# Mutating a nanobody against the Thermincola protein TherJR_2591

The starting design was a nanobody that sat against a mostly helical surface of the UPF0342 protein TherJR_2591 from Thermincola, using all three CDR loops and part of its framework. Every structure and effect described here was computed, not measured.

Target: MNVYDLAHNLARAIRENEYYKEFARAKKLIDGDAEAKKILTDFRNRQMEVEKARLLGQKPPADKMEALHKMQEIITANQKIKSYLEAEFKFGRLMADIQKIIGEGLDLFEKNA

Starting nanobody, numbered sequentially: EVQLVESGGGLVQAGGSLRLFCAASGFEFGYHVSAWLRQAPGKRREWVALIFGYFFTPYADSVKDRFTISRDNAKNTVSLQMNSLKPEDTAIYFCARERNRDHGLWGQGTQVTVSS

Modelled complex:
Amino acid sequence: MNVYDLAHNLARAIRENEYYKEFARAKKLIDGDAEAKKILTDFRNRQMEVEKARLLGQKPPADKMEALHKMQEIITANQKIKSYLEAEFKFGRLMADIQKIIGEGLDLFEKNA
Amino acid sequence: EVQLVESGGGLVQAGGSLRLFCAASGFEFGYHVSAWLRQAPGKRREWVALIFGYFFTPYADSVKDRFTISRDNAKNTVSLQMNSLKPEDTAIYFCARERNRDHGLWGQGTQVTVSS
């Protein structure tokens, strides 16, 4: 059993996975749509402002919360962006699961000498 | 009970590097928004780096291109690689994650001191 051959097989299996295909398709549609890209970027920035406040132990300003809520409505109404965010979550979870499987039993912190 | 424990801090000369680690117990980092924050003497706590979901990792302008946040789901840890350290990076560094809608959870912190 060759570790490199198995890694290539895994890479191929990921590319054939429906979650990857859905994410790649959704990303291509976003990349080709300047308005959608701007909306997604604005949404991410508004999310970031709210989450930064929460993580610092602060209450997010009411105007930032209202802006995020309005943006969420725009996102929900835009099927292209909604599909992208849903696909991103599913594929991200798949990749996190794979990382966990590969790394379990490997103790890299204790062996860095 | 959910806990976060930071480690890896210390004294380093300007231009040097450190790697901070954050171990979680009672939950998995997974999808949760995770972050490194810092608090310099006499200053308010500020954000340094975030992980949003799986693929979005924004940084504060002051550390962009010098610091890298990463998550190891197998070890259930979040880390911060800090390169090209400057005296102004001297602070207590906190690992944080969202807990609920109104506030986050963070550990007790690890001291980083950068000498000139």

In the binder's CDR2, Tyr54 and Phe55 covered the target helix around Gly92, while Phe52 and Phe56 lay along the target's Arg44 to Glu51 stretch. Binder Ala35, Leu37 and Trp106 met the patch formed by target Leu55 and Leu56. This design was the first baseline.

## Y31F+D102W

Binder Tyr31, in CDR1, rested on target Phe89, and Asp102, in CDR3, grazed target Gln58. The mutant brought no predicted gain or loss. Phe31 added target Gly92 and Arg93, and Trp102 reached target Lys59 and Pro60. However, binder Tyr54 lost target Phe89 and Arg93, so the changes may have cancelled.

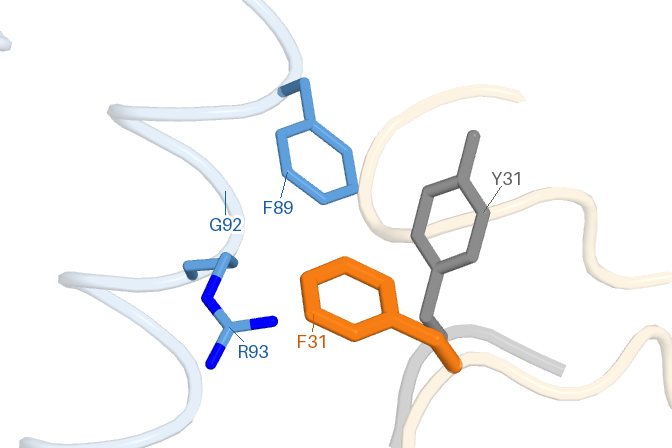
Y31F near target Phe89, Gly92 and Arg93, with the old side chain gray, the new one orange and target residues blue. Throughout, dashed lines are the polar contacts of just the one model drawn; the text counts only contacts that most of the models share.

## R101E+D102L

In CDR3, Arg101 made a backbone hydrogen bond to target Arg54, and Asp102 skimmed target Gln58. The computed effect on binding was negligible. Both new residues only brushed the target, suggesting that this part of the loop contributed little.

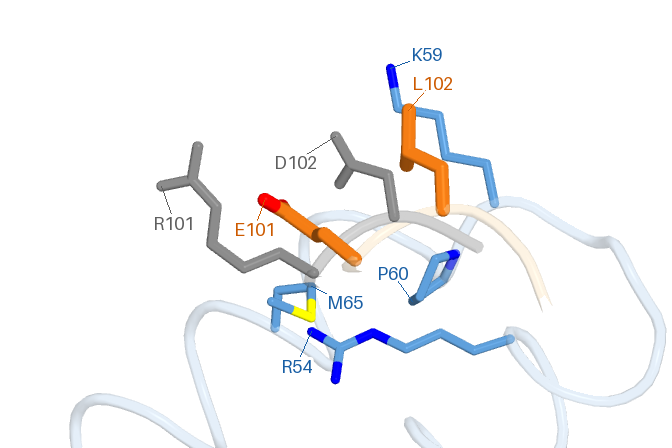
R101E and D102L near target Arg54, Lys59 and Pro60.

## Y31F+Y54V

Binder Tyr31 and Tyr54 shared target Phe89, and Tyr54 also covered target Gly92, Arg93 and Ala96. The mutant was predicted to be a poorer binder than the baseline. It could not be placed reliably. Since Y31F had been tolerated earlier, losing the ring at 54 was the likelier cause.

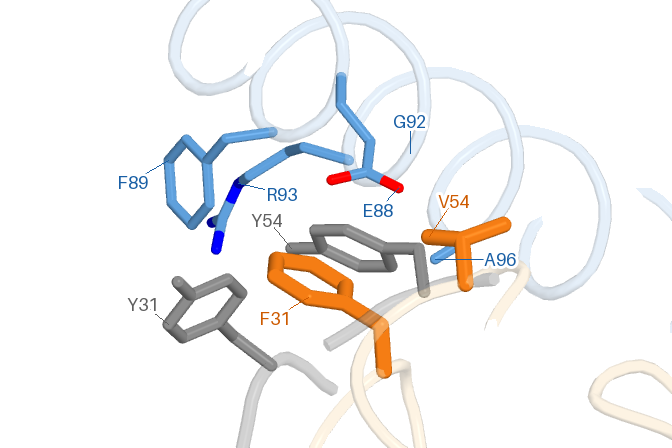
Y31F and Y54V near target Phe89, Gly92, Arg93 and Ala96.

## F52M+E98R

Binder Phe52 lay against target Gln47, Met48 and Glu51, while Glu98, in CDR3, held a negative charge near that same glutamate. Under these mutations, predicted binding was better, and the mutant became the baseline.

Met52 kept the ring's partners. Arg98 formed a salt bridge with target Glu51 and lay against target Arg54 despite their like charges. Turning repulsion from Glu51 into attraction plausibly explained the gain, although neither mutation was tried alone.

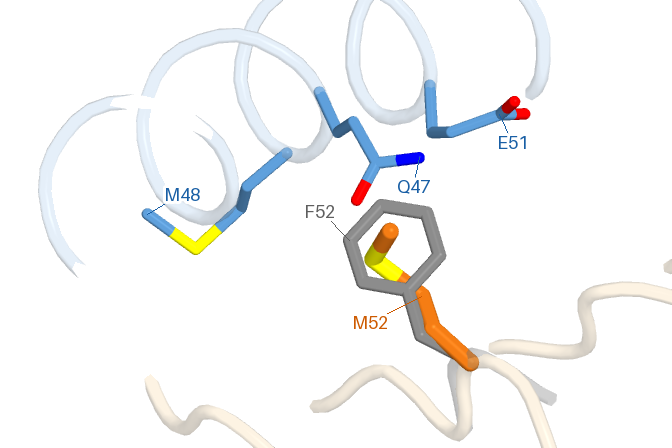
F52M beside target Gln47, Met48 and Glu51.

## Y54S+F56D

In the new baseline, Tyr54 touched target Gly92, Met95 and Ala96, and Phe56 leaned on target Arg44. The mutant was dropped, as it was predicted to bind far worse. No dependable pose emerged. Removing both CDR2 rings probably cost more packing than an aspartate near the arginine could repay.

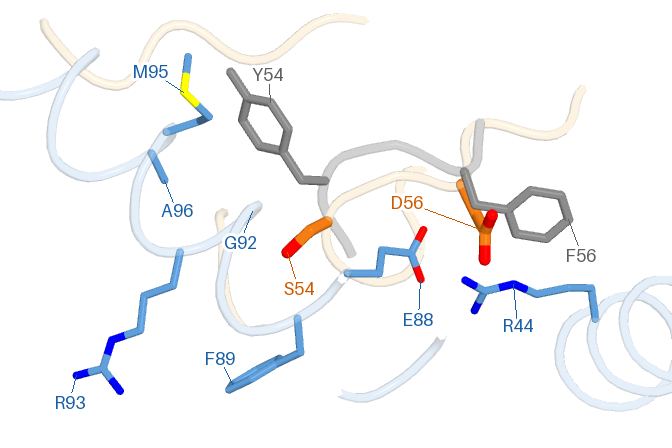
Y54S and F56D laid onto the earlier design's pose, near target Arg44, Gly92, Met95 and Ala96.

## Y54D+G104A

Binder Tyr54 covered target Gly92, Met95 and Ala96, while Gly104, in CDR3, lightly touched target Arg54. The modelled effect on binding was unfavorable. Ala104 reached target Leu55, but Asp54 found no stable partner, and binder Glu28 lost its salt bridge to target Lys100. A short, charged side chain probably suited this nonpolar patch poorly.

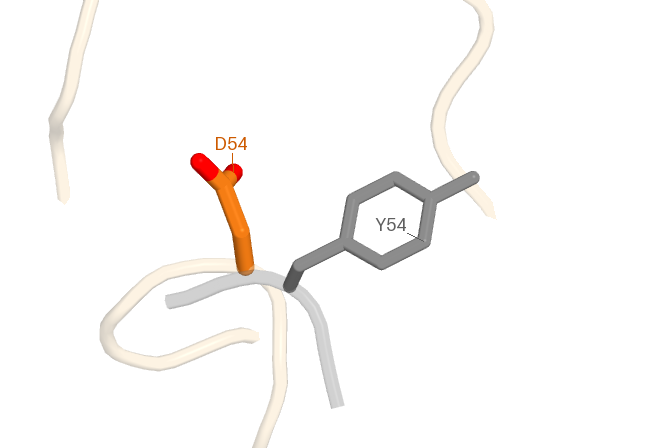
Y54D, with the old binder laid onto the new pose and no target residue close enough to draw.

## Y54F+G104H

Again Tyr54 started over target Gly92, Met95 and Ala96, and Gly104 beside target Arg54. The pair was predicted to leave binding about unchanged. Phe54 covered target Phe89, Gly92 and Arg93, suggesting that the ring mattered more than its hydroxyl. His104 hydrogen-bonded to target Glu51, but binder Leu37 and Arg45 lost target Leu56, perhaps offsetting that bond.

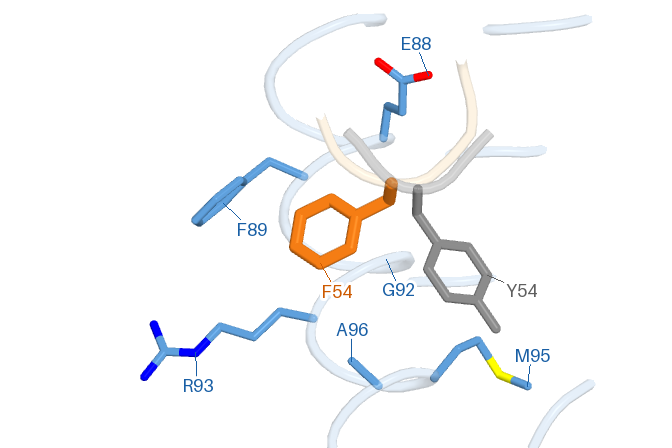
Y54F near target Phe89, Gly92, Arg93 and Met95.

## Y31V+Y54Q

Binder Tyr31 lay on target Phe89 and Gly92, and Tyr54 continued along the helix to target Ala96. With both replaced, computed binding was far worse. The nanobody shifted, Val31 made no lasting contact, and Gln54 kept only target Gly92. The salt bridge to target Lys100 and a backbone hydrogen bond to target Gln99 also disappeared. Glycine leaves a shallow hollow on a helix, which broad rings probably filled better.

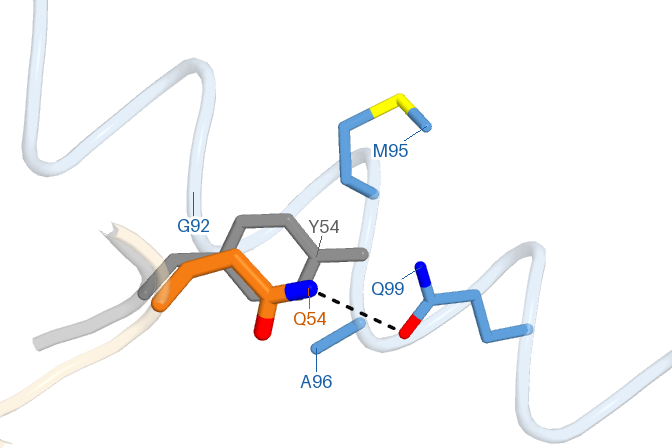
Y54Q near target Gly92, Met95, Ala96 and Gln99.

## V33D+F56Y

Binder Val33, in CDR1, touched target Glu51, and Phe56 met target Arg44. The mutant showed neither gain nor loss in predicted binding. Tyr56 preserved the arginine contact, as a similar ring might. Asp33 put a like charge beside target Glu51, a cost perhaps balanced by new packing elsewhere on target Lys52 and Leu55.

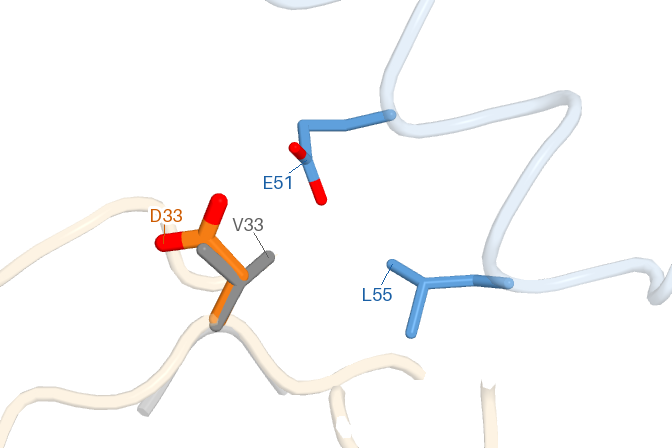
V33D beside target Glu51 and Leu55.

## Y31W+L50V

Binder Tyr31 contacted target Phe89 and Gly92, while Leu50, in CDR2, just reached target Met48, Lys52 and Leu55. The predicted effect on binding was unfavorable. Trp31 exchanged target Phe89 for Arg93, and Val50 settled against target Met48 and Leu55. The larger ring may have fitted less well, but the contacts gave no clear explanation.

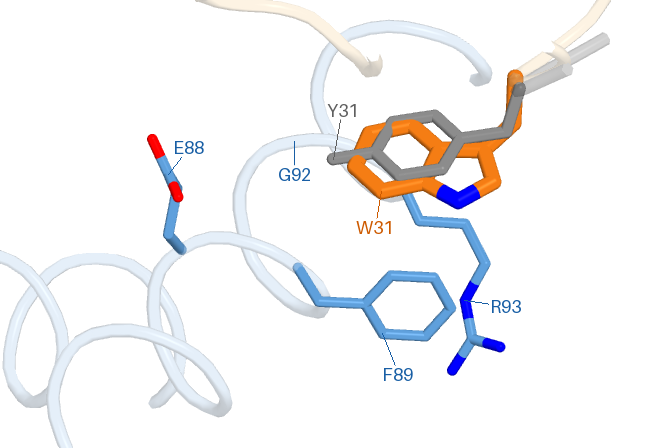
Y31W near target Phe89, Gly92 and Arg93.

## L50F+F56G

Binder Leu50 sat loosely by target Met48, Lys52 and Leu55, and Phe56 rested on target Arg44. The mutant was expected to be a far poorer binder than the baseline. Its position on the target was uncertain. Crowding at 50, loss of the ring at 56 or a more flexible CDR2 could each have contributed.

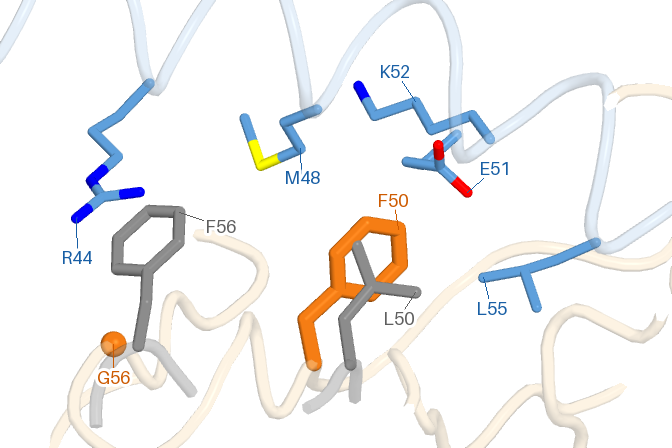
L50F and F56G near target Arg44, Met48, Lys52 and Leu55.

## V33P+Y54F

Binder Val33 met target Glu51, and Tyr54 lay over target Gly92, Met95 and Ala96. Under this pair, modelled binding was essentially unaffected. Pro33 retained the glutamate contact, and Phe54 spread across target Phe89, Gly92, Arg93 and Ala96. Once more, an aromatic ring at 54 appeared sufficient.

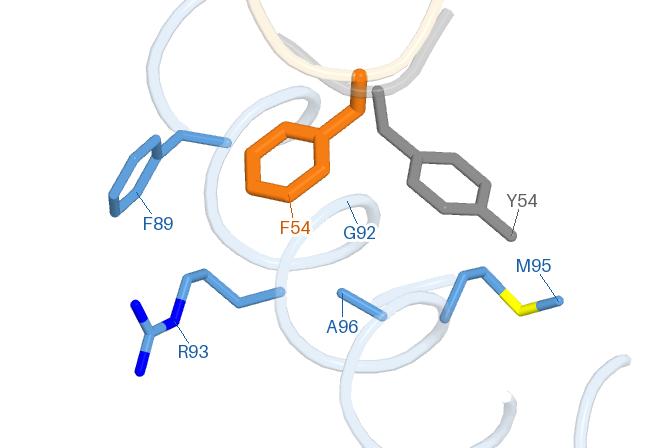
Y54F beside target Phe89, Gly92, Arg93 and Ala96.

## Y54D+R98H

Binder Tyr54 covered the patch around target Gly92, and Arg98 formed the salt bridge to target Glu51. Predicted to bind far worse, the mutant was discarded. Asp54 touched only target Gly92, and His98 offered a hydrogen bond in place of the salt bridge. The loss exceeded that of Y54D+G104A, hinting that mostly neutral histidine was a poor substitute for arginine.

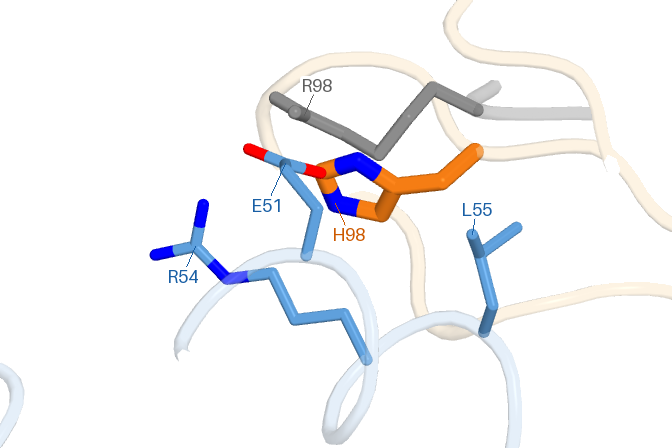
R98H near target Glu51, Arg54 and Leu55.

## G30E+R97F

Binder Gly30, in CDR1, had no consistent partner, and Arg97, in CDR3, grazed target Leu55. The computed effect on binding was favorable, and the mutant became the baseline.

Glu30 lay against target Ala96 and formed a salt bridge with target Lys100, despite the target's nearby Asp97. Phe97 itself made little contact, but binder Ala35 and Leu50 closed onto target Leu55. The new charge pair, the tighter packing or both may have been responsible.

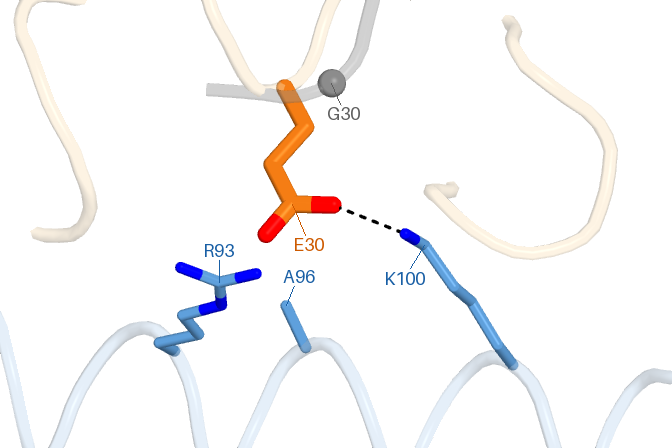
G30E near target Arg93, Ala96 and Lys100.

## H103Y+G104V

In CDR3, His103 brushed target Arg54 and Gly57, and Gly104 shared a backbone hydrogen bond with that arginine. The mutant was predicted to bind about as well as the baseline. Tyr103 held no steady contact, and Val104 lost the bond. Binder Trp106 gained one to the backbone of target Leu55, possibly compensating.

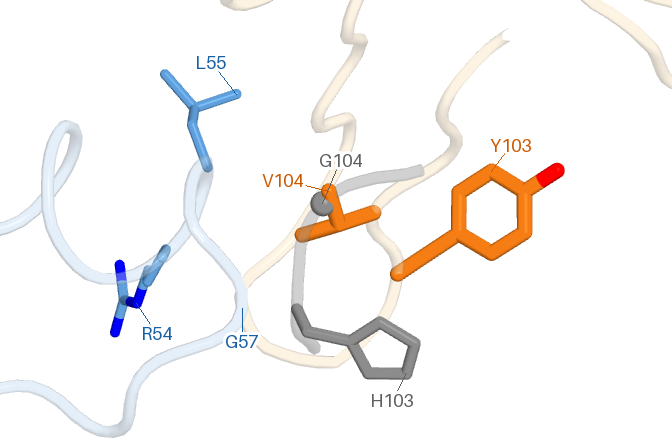
H103Y and G104V near target Arg54, Leu55 and Gly57.

## L50Y+R98K

Binder Leu50 now rested on target Leu55, and Arg98 still paired with target Glu51. Under these mutations, predicted binding was far worse. Tyr50 and Lys98 kept the same partners, including the salt bridge, although binder Met52 lost target Glu51. These contacts did not explain so large a drop. Both mutants with a ring at 50 fared badly, suggesting limited room, but each carried a second mutation.

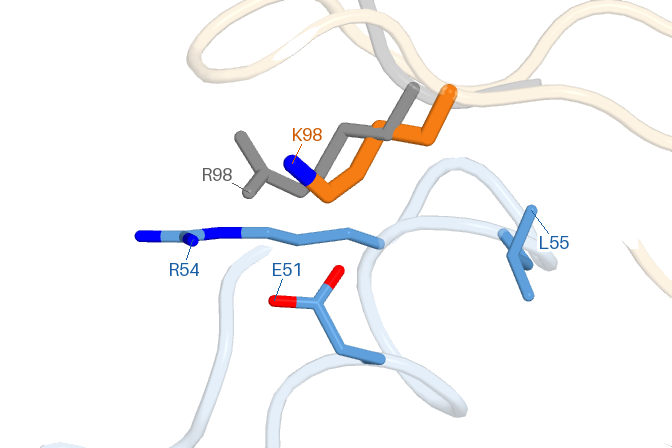
R98K beside target Glu51, Arg54 and Leu55.

## G30E+F52M+R97F+E98R

The best design combined the two retained pairs, F52M+E98R and G30E+R97F. It was predicted to bind far better than the start, with moderate confidence in the modelled interface.

Final nanobody: EVQLVESGGGLVQAGGSLRLFCAASGFEFEYHVSAWLRQAPGKRREWVALIMGYFFTPYADSVKDRFTISRDNAKNTVSLQMNSLKPEDTAIYFCAFRRNRDHGLWGQGTQVTVSS

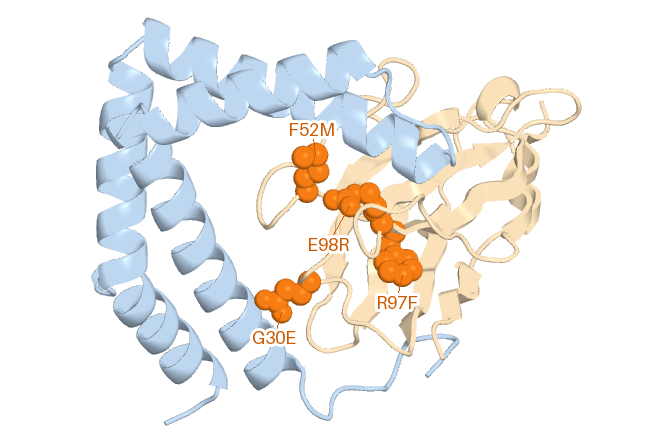
The final complex, with the target pale blue, the binder pale orange and the G30E, F52M, R97F and E98R side chains as orange spheres.

The predictions favored aromatic cover around target Gly92, supplied by binder Phe55, which was never varied, and by tyrosine or phenylalanine at 54. They also favored a ring at 56 against target Arg44, and nonpolar side chains such as binder Ala35, Leu37, Leu50 and Trp106 around target Leu55 and Leu56. Both improvements included a complementary charge: Arg98 facing target Glu51, introduced with Met52, and Glu30 facing target Lys100, introduced with Phe97.

Binder positions 101 to 104 tolerated several changes without predicted benefit. The choices to avoid were a nonaromatic residue at 54 or 56, valine or tryptophan at 31, and the replacements tried for Leu50 and Arg98. Because all mutations came in pairs, these preferences remain inferences, with the ring at 54 the best supported.